The target is a flavodoxin domain-containing protein from Clostridium thermarum, and the sequence used may cover only one domain of it.

Target sequence: MGTLIIYATKYGCTERCAKSLSAKLSGKVDLLNIKNGQTPDITKYDKIIIGGSIYAGRIQKSIKDFCINNHSILRNKKLGLFICCGFAENFQQYLTNSFSKELLEAAVSKQCFGGELNLENMKFFDRLVTKMITKAVNKSDTNHKSLTPMILADNISQLAKAIEL

Starting binder, an 89-residue minibinder: SKNLTPQDFVNFLRDTVTSDFTEGEKEFLRELEPIAKEFLEKVRGKLDTNDEYIDEFIEFLEDKGVDYMRADYMTKIFPIFLEYMEKRN

Here is the predicted structure of the unmutated complex.
Amino acid sequence: MGTLIIYATKYGCTERCAKSLSAKLSGKVDLLNIKNGQTPDITKYDKIIIGGSIYAGRIQKSIKDFCINNHSILRNKKLGLFICCGFAENFQQYLTNSFSKELLEAAVSKQCFGGELNLENMKFFDRLVTKMITKAVNKSDTNHKSLTPMILADNISQLAKAIEL
Amino acid sequence: SKNLTPQDFVNFLRDTVTSDFTEGEKEFLRELEPIAKEFLEKVRGKLDTNDEYIDEFIEFLEDKGVDYMRADYMTKIFPIFLEYMEKRN
């Protein structure tokens, strides 16, 4: 009886978001960083929340593999999903790329928690990536990006409310 | 299977970085280069698809303790390298 929050991080905001989410939940809440190599017994929990960091539009392989390996069990749990990323405008694409259609349909909430990014560094790196695309592959980069450099506390609260209903 | 090598990444940077890159941009790429070379040597002959390369590179960056923002942007550059290699083959 309780909630398990599964995430993957070595460094960065995903662990902080998982802890913030945990603080908004009632009852017993366990946190599991799957980068620590543990295989959790998720059958003991009635509520499961899974989230990870987005790198270049893709969720960490450890989260993806976990979802694949536990697909049938996860479909039968009260499920919440989250991602941490700095580009909220791509949120739906990132969700679709990160989780199966079946898990997305089964989840009671799917949220982007944003990130903790330095805005000046983001502009610097975005310009660098654009230069490299142009030079290396002779393409123009016309993407307009809506930067989300901060944690989105309202979205953490929305997931907490949905999982507790 | 693809057989991307550390020398391929060196060639990619040589062909891509021009005089209009700032010193800060070059410094970041100098940080990336040895990481990418080490990764490519580690996975030599073991991966078949671009998706496998990208997924394993993310794992490699996390294991090395690269902070999230720099890892995210190193991961955004790596597919550019992969596409560069496809166009040259």

The site spans two neighboring regions of the target. One includes the strand residues S53 and I54, the loop residues Y55, A56 and R58, and the lysines K35 and K61. The other runs from L117 to K139 and is largely helical, with nonpolar side chains lying among charged ones. All structures and outcomes described here come from computational prediction, and none is an experimental measurement. Each candidate carries replacements in the binder and is compared with the incumbent, the best design up to that point.

F12->N/D55->E is strongly disfavored by the calculation. In the starting binder, F12 rests against target M132 and A136, while D55 forms a salt bridge with target R58 and touches K61. Asparagine removes a nonpolar ring, and glutamate keeps the charge on a longer side chain. The candidate cannot be placed reliably on the target, so neither change can be singled out.

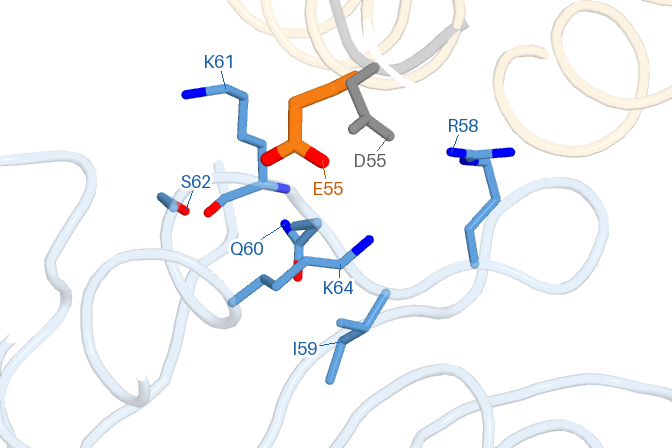
D55->E laid onto the earlier design's pose near target R58, K61 and K64, with the old side chain gray, the new one orange and target residues blue. Dashes in these pictures mark polar contacts in a single prediction; some don't hold up in repeat predictions, and the text doesn't count them.

E83->L ranks lower than the incumbent. Leucine preserves the contact with target V137 but cannot form the glutamate's salt bridge with K139. Binder F12 and T16 also lose some packing on the target helix. The added nonpolar surface apparently does not compensate for these losses.

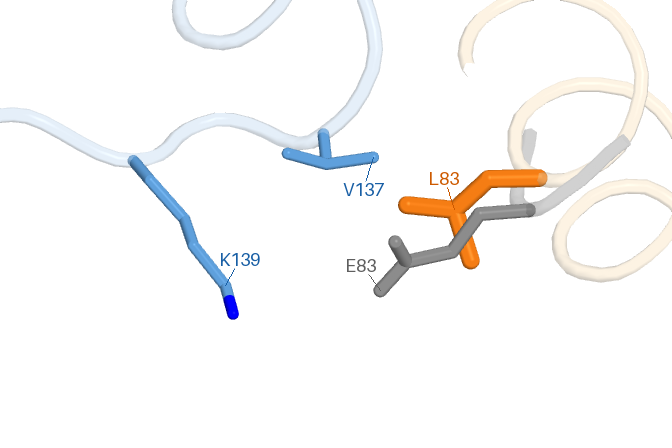
E83->L beside target V137 and K139.

D72->N leaves the score essentially unchanged. The amide hydrogen-bonds to the backbone of target A56 as the acid does, although packing on target Y55 is lost, as is a hydrogen bond from binder Y73 to target M122. A negative charge appears unnecessary here.

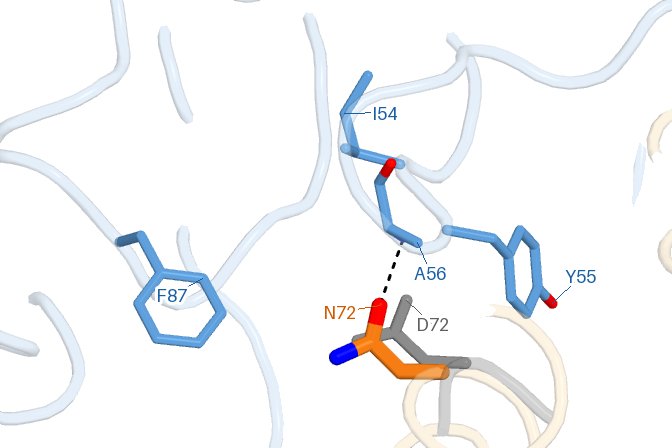
D72->N near target I54, Y55 and A56.

T16->V/E59->D ranks level with the incumbent. Valine, a nonpolar counterpart of threonine, stays on target M132 and A136 and also reaches K135. The shorter acid at binder position 59 still pairs with target K35, so both replacements preserve the existing roles.

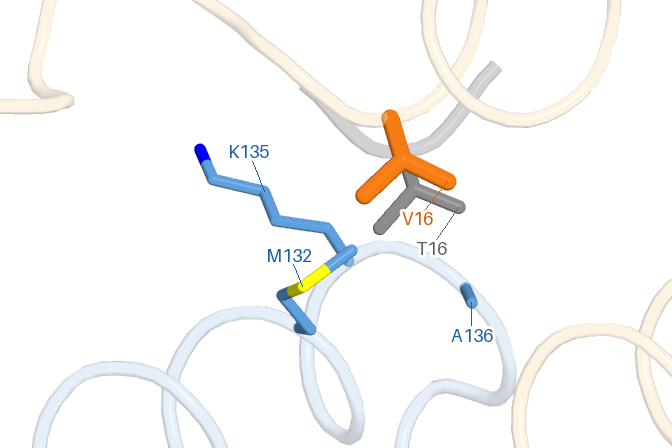
T16->V with target M132, K135 and A136.

D55->N is predicted to weaken binding. Asparagine resembles aspartate in size but has no charge, and the salt bridge with target R58 dwindles to a marginal contact. Binder D51 and I54 also disengage from R58, and binder E59 loses target K35, while new contacts form elsewhere. The acid probably helps hold the third helix of the binder against this basic patch.

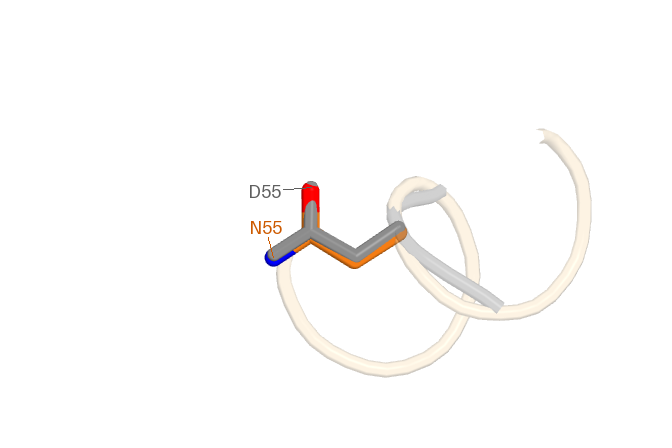
D55->N with the old binder laid onto the new pose, where no target residue is near enough to draw.

R70->I/A71->R proves far inferior by the score, and the candidate has no dependable bound arrangement. Binder R70 only grazes target F125, whereas A71 sits directly against target Y55. A long, charged arginine may not fit the space occupied by a methyl group, although the loss of R70 could also contribute.

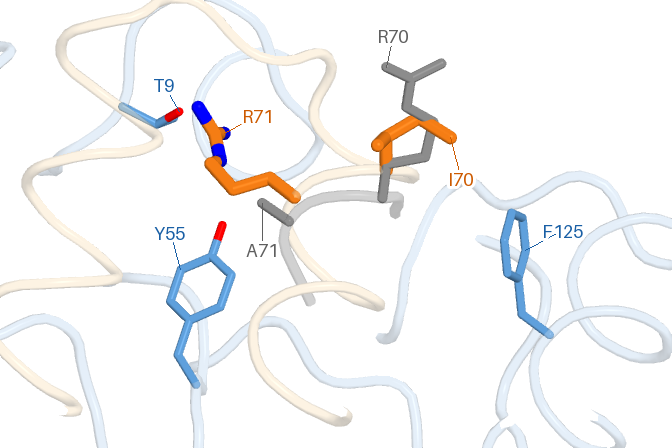
R70->I/A71->R near target T9, Y55 and F125.

For T16->V/T18->S, the calculation shows no preference. Valine again adds target K135 to its contacts with M132 and A136. Serine hydrogen-bonds to K135, which the threonine only brushes, but this brings no evident net gain.

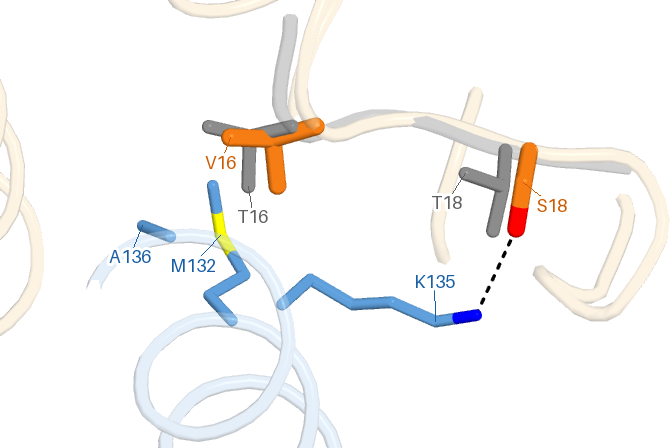
T16->V/T18->S beside target M132, K135 and A136.

M69->E/Y84->W is favored by the calculation and becomes the incumbent. Like methionine, glutamate lies against target L117 and N121, but it also hydrogen-bonds to N121 and to the backbone of N118. Tryptophan packs against target A136, which the smaller tyrosine scarcely reaches. Binder F12 gives up A136, and binder Y73 loses target M122. Either the new polar bonds or the larger ring could account for the gain.

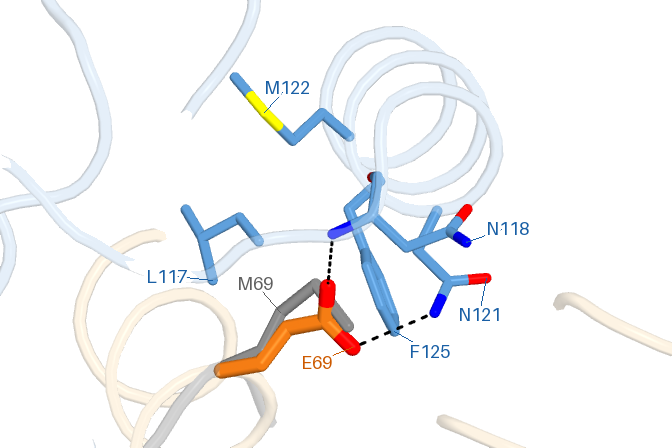
M69->E among target L117, N118, N121, M122 and F125.

E56->Q/Y68->T ranks much lower. Binder Y68 nestles among target S53, I54, Y55 and L117 and hydrogen-bonds to the I54 backbone, whereas threonine retains only Y55. Binder E62 and D72 also lose interactions with that target tyrosine. Because binder E56 has only a faint contact with target K61 to lose, removal of the ring is the likelier cause, though it is not tested alone.

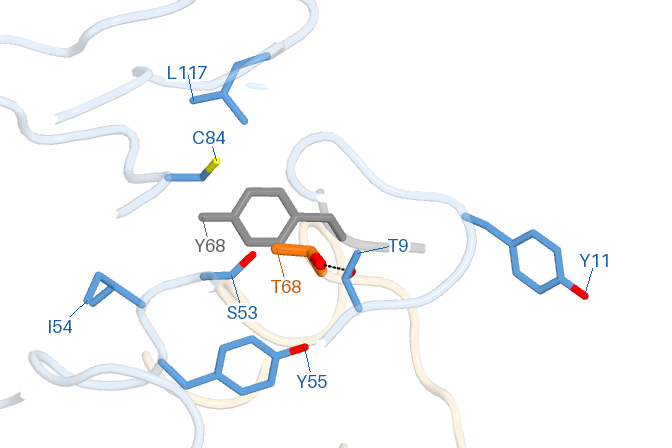
Y68->T with target S53, I54, Y55 and L117.

D72->N/T75->A is superior by the score, and both replacements are carried forward. Asparagine keeps the hydrogen bond to the backbone of target A56 but no longer packs on Y55. Alanine only grazes A56, where threonine lies against both residues. These thinner contacts do not explain the gain. The earlier neutral result for D72->N points toward T75->A or the combination, but it comes from a different incumbent.

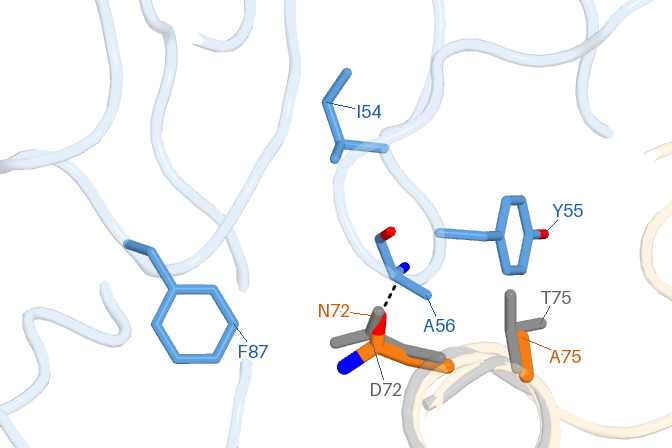
D72->N/T75->A near target I54, Y55 and A56.

P79->I is predicted to strengthen binding and joins the incumbent. Proline makes no lasting contact with the target, and isoleucine only just reaches A56, while binder I77 gains packing on target L128. Position 79 lies within the fourth helix of the binder, where proline cannot donate a backbone hydrogen bond. The benefit may therefore come from a more regular helix rather than from direct contact.

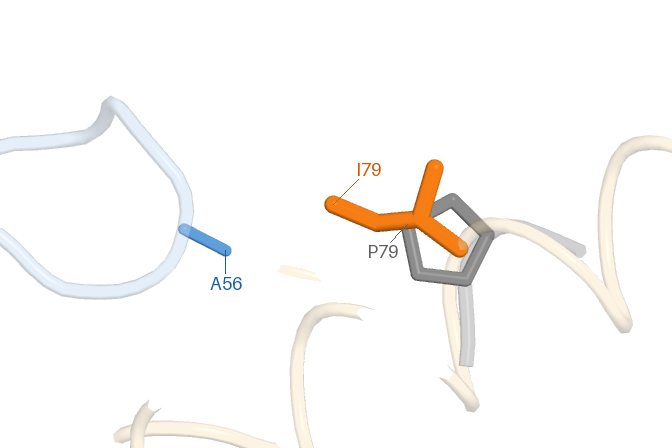
P79->I beside target A56.

T16->V/E59->D, applied to this incumbent, again makes no appreciable difference to the ranking. Valine matches the threonine's contacts with target M132 and A136. Aspartate retains the salt bridge with target K35 but loses the glutamate's contact with K61.

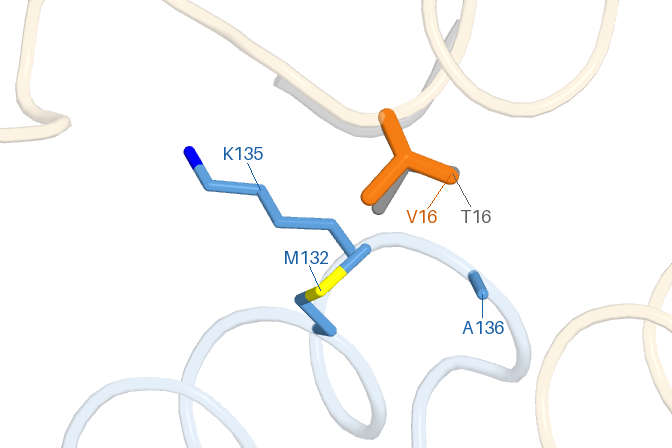
T16->V against target M132, K135 and A136.

The calculation disfavors D51->M/D55->P. In the incumbent, both aspartates pair with target R58, and D55 also pairs with K64. Methionine finds no steady partner, and proline keeps only the contact with target K61. Loss of charge is consistent with the D55->N result, although a proline may also distort the helix.

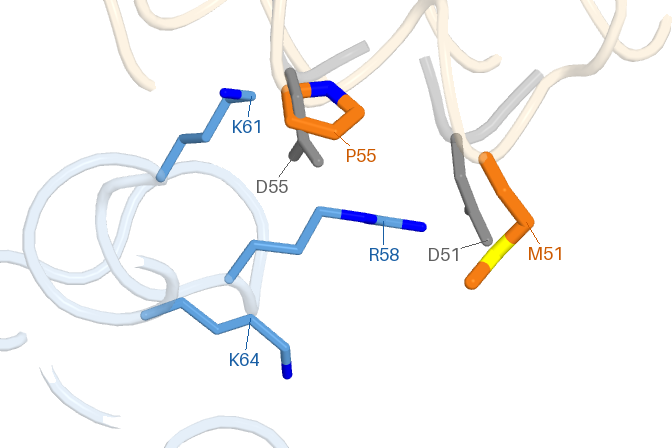
D51->M/D55->P facing target R58, K61 and K64.

F21->W/D63->Q is neither superior nor inferior by the score. Tryptophan covers the same target residues as phenylalanine: L128, K131, M132 and K135. Glutamine drops the salt bridge with target K10, and binder T18 and D20 lose their polar links to the target helix. Those links may be dispensable, or the larger ring may offset their loss.

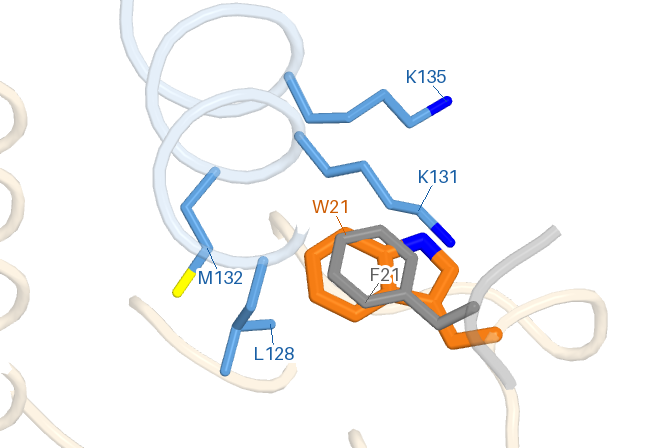
F21->W on target L128, K131, M132 and K135.

With V10->I/T18->S, predicted binding stays about the same. Binder position 10 makes no sustained target contact with either side chain. In this incumbent, T18 already hydrogen-bonds to target K135, and the serine hydroxyl does likewise.

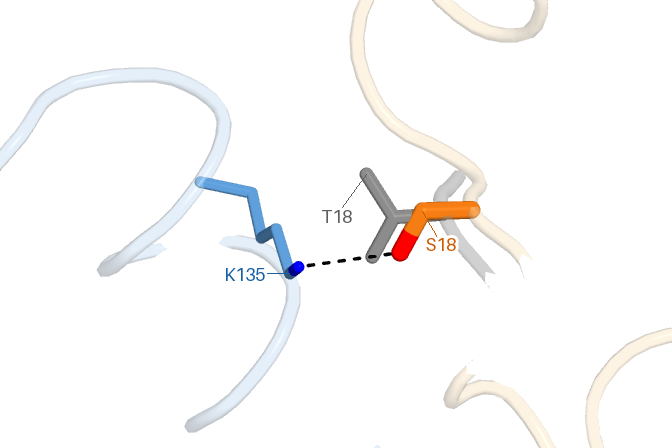
T18->S next to target K135.

T18->S/T49->S also ranks alongside the incumbent. The hydrogen bond to target K135 persists, and binder loop position 49 remains out of steady contact with the target. Neither threonine methyl group appears to matter much.

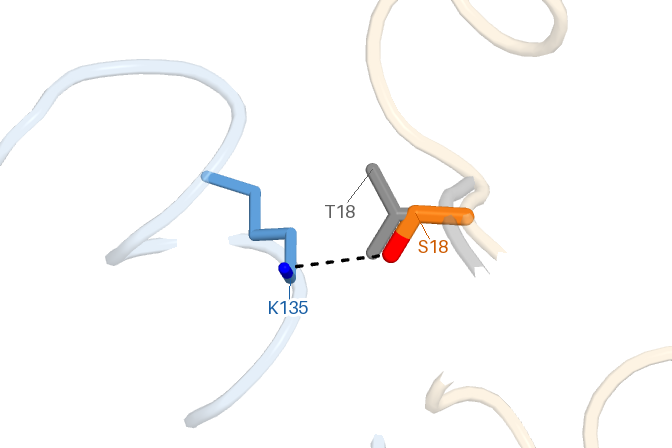
T18->S shown with target K135.

N72->Y is inferior by the score. The ring packs against target Y55, A56 and L117, but the hydrogen bond to the A56 backbone disappears, as does the one between binder Y73 and target D126. Despite the broader packing, this position seems better served by a compact polar group that can bond to the target loop.

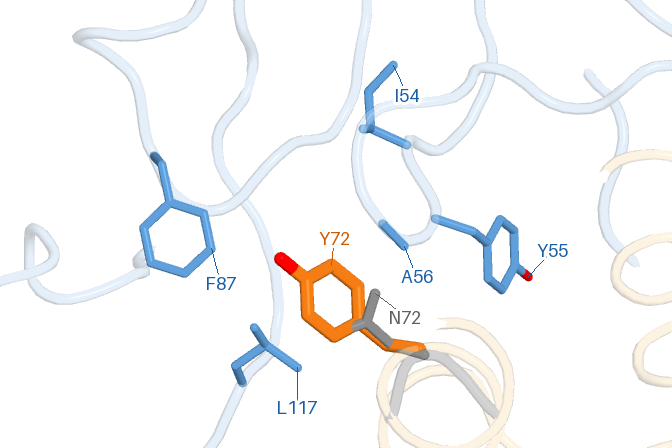
N72->Y near target Y55, A56 and L117.

E69->S/Y73->I is predicted to bind more weakly than the incumbent. Serine only skims target E116 and L117, forfeiting the glutamate's packing and its hydrogen bonds to N118 and N121. Isoleucine stays on target F125 and adds V129, but has no hydroxyl to offer D126. Both positions lose polar interactions, and their contributions cannot be separated.

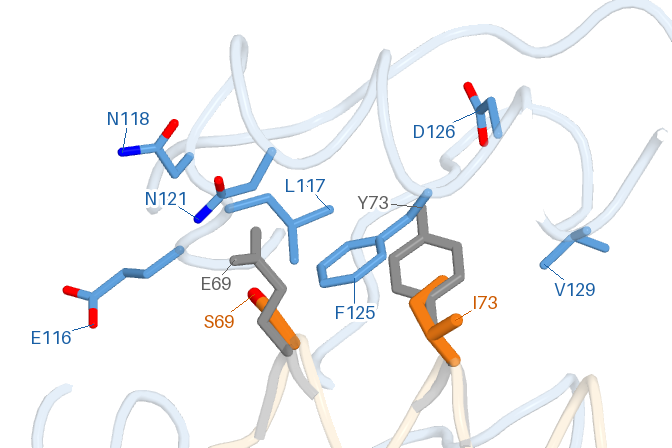
E69->S/Y73->I with target L117, N118, N121, F125, D126 and V129.

The best design overall carries M69->E/D72->N/T75->A/P79->I/Y84->W, all in the fourth helix. It ranks far higher than the starting binder, and its interface is predicted with confidence.

Final sequence: SKNLTPQDFVNFLRDTVTSDFTEGEKEFLRELEPIAKEFLEKVRGKLDTNDEYIDEFIEFLEDKGVDYERANYMAKIFIIFLEWMEKRN

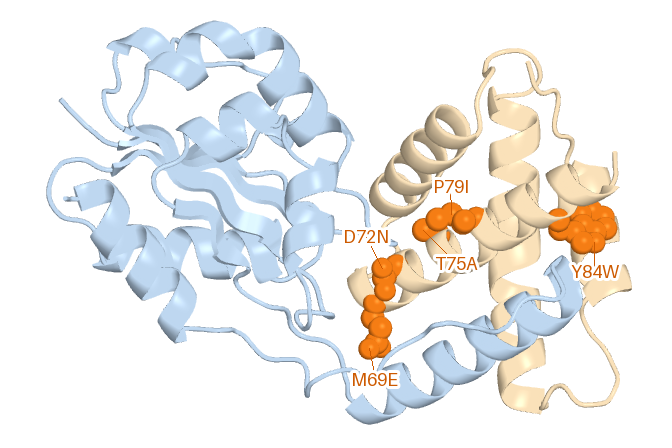
The whole final complex, with the target pale blue, the binder pale orange and the side chains that differ from the start as orange spheres.

Against this target, the predictions favor a binder that covers the nonpolar helical face while engaging the Y55 loop and its basic surroundings. Binder F12, F21, F28, L29, I77, I80 and W84 supply nonpolar cover for the target face formed by F125, L128, M132, I133 and A136, although most are never varied. Near target Y55, the preferred arrangement is an aromatic ring at binder position 68, a small side chain at 71 and a compact hydrogen-bonding group at 72. Binder E69 and Y73 provide polar partners for target N118, N121 and D126. The evidence for positions 68, 69, 71 and 73 comes from paired replacements and is less certain.

The predictions also favor acids opposite the target's basic residues, most clearly aspartate at binder position 55 near target R58, with D51 alongside and either acid at 59 facing target K35. Alanine at binder position 75 accompanies a gain, and isoleucine is preferred to proline at 79, while conservative changes at 10, 16, 18 and 49 are tolerated. The changes to avoid, by the calculation, are neutralizing binder D55, exchanging E83 for leucine and placing a bulky ring at 72. Stripping the ring from binder F12 or Y68 and crowding position 71 are probable liabilities as well.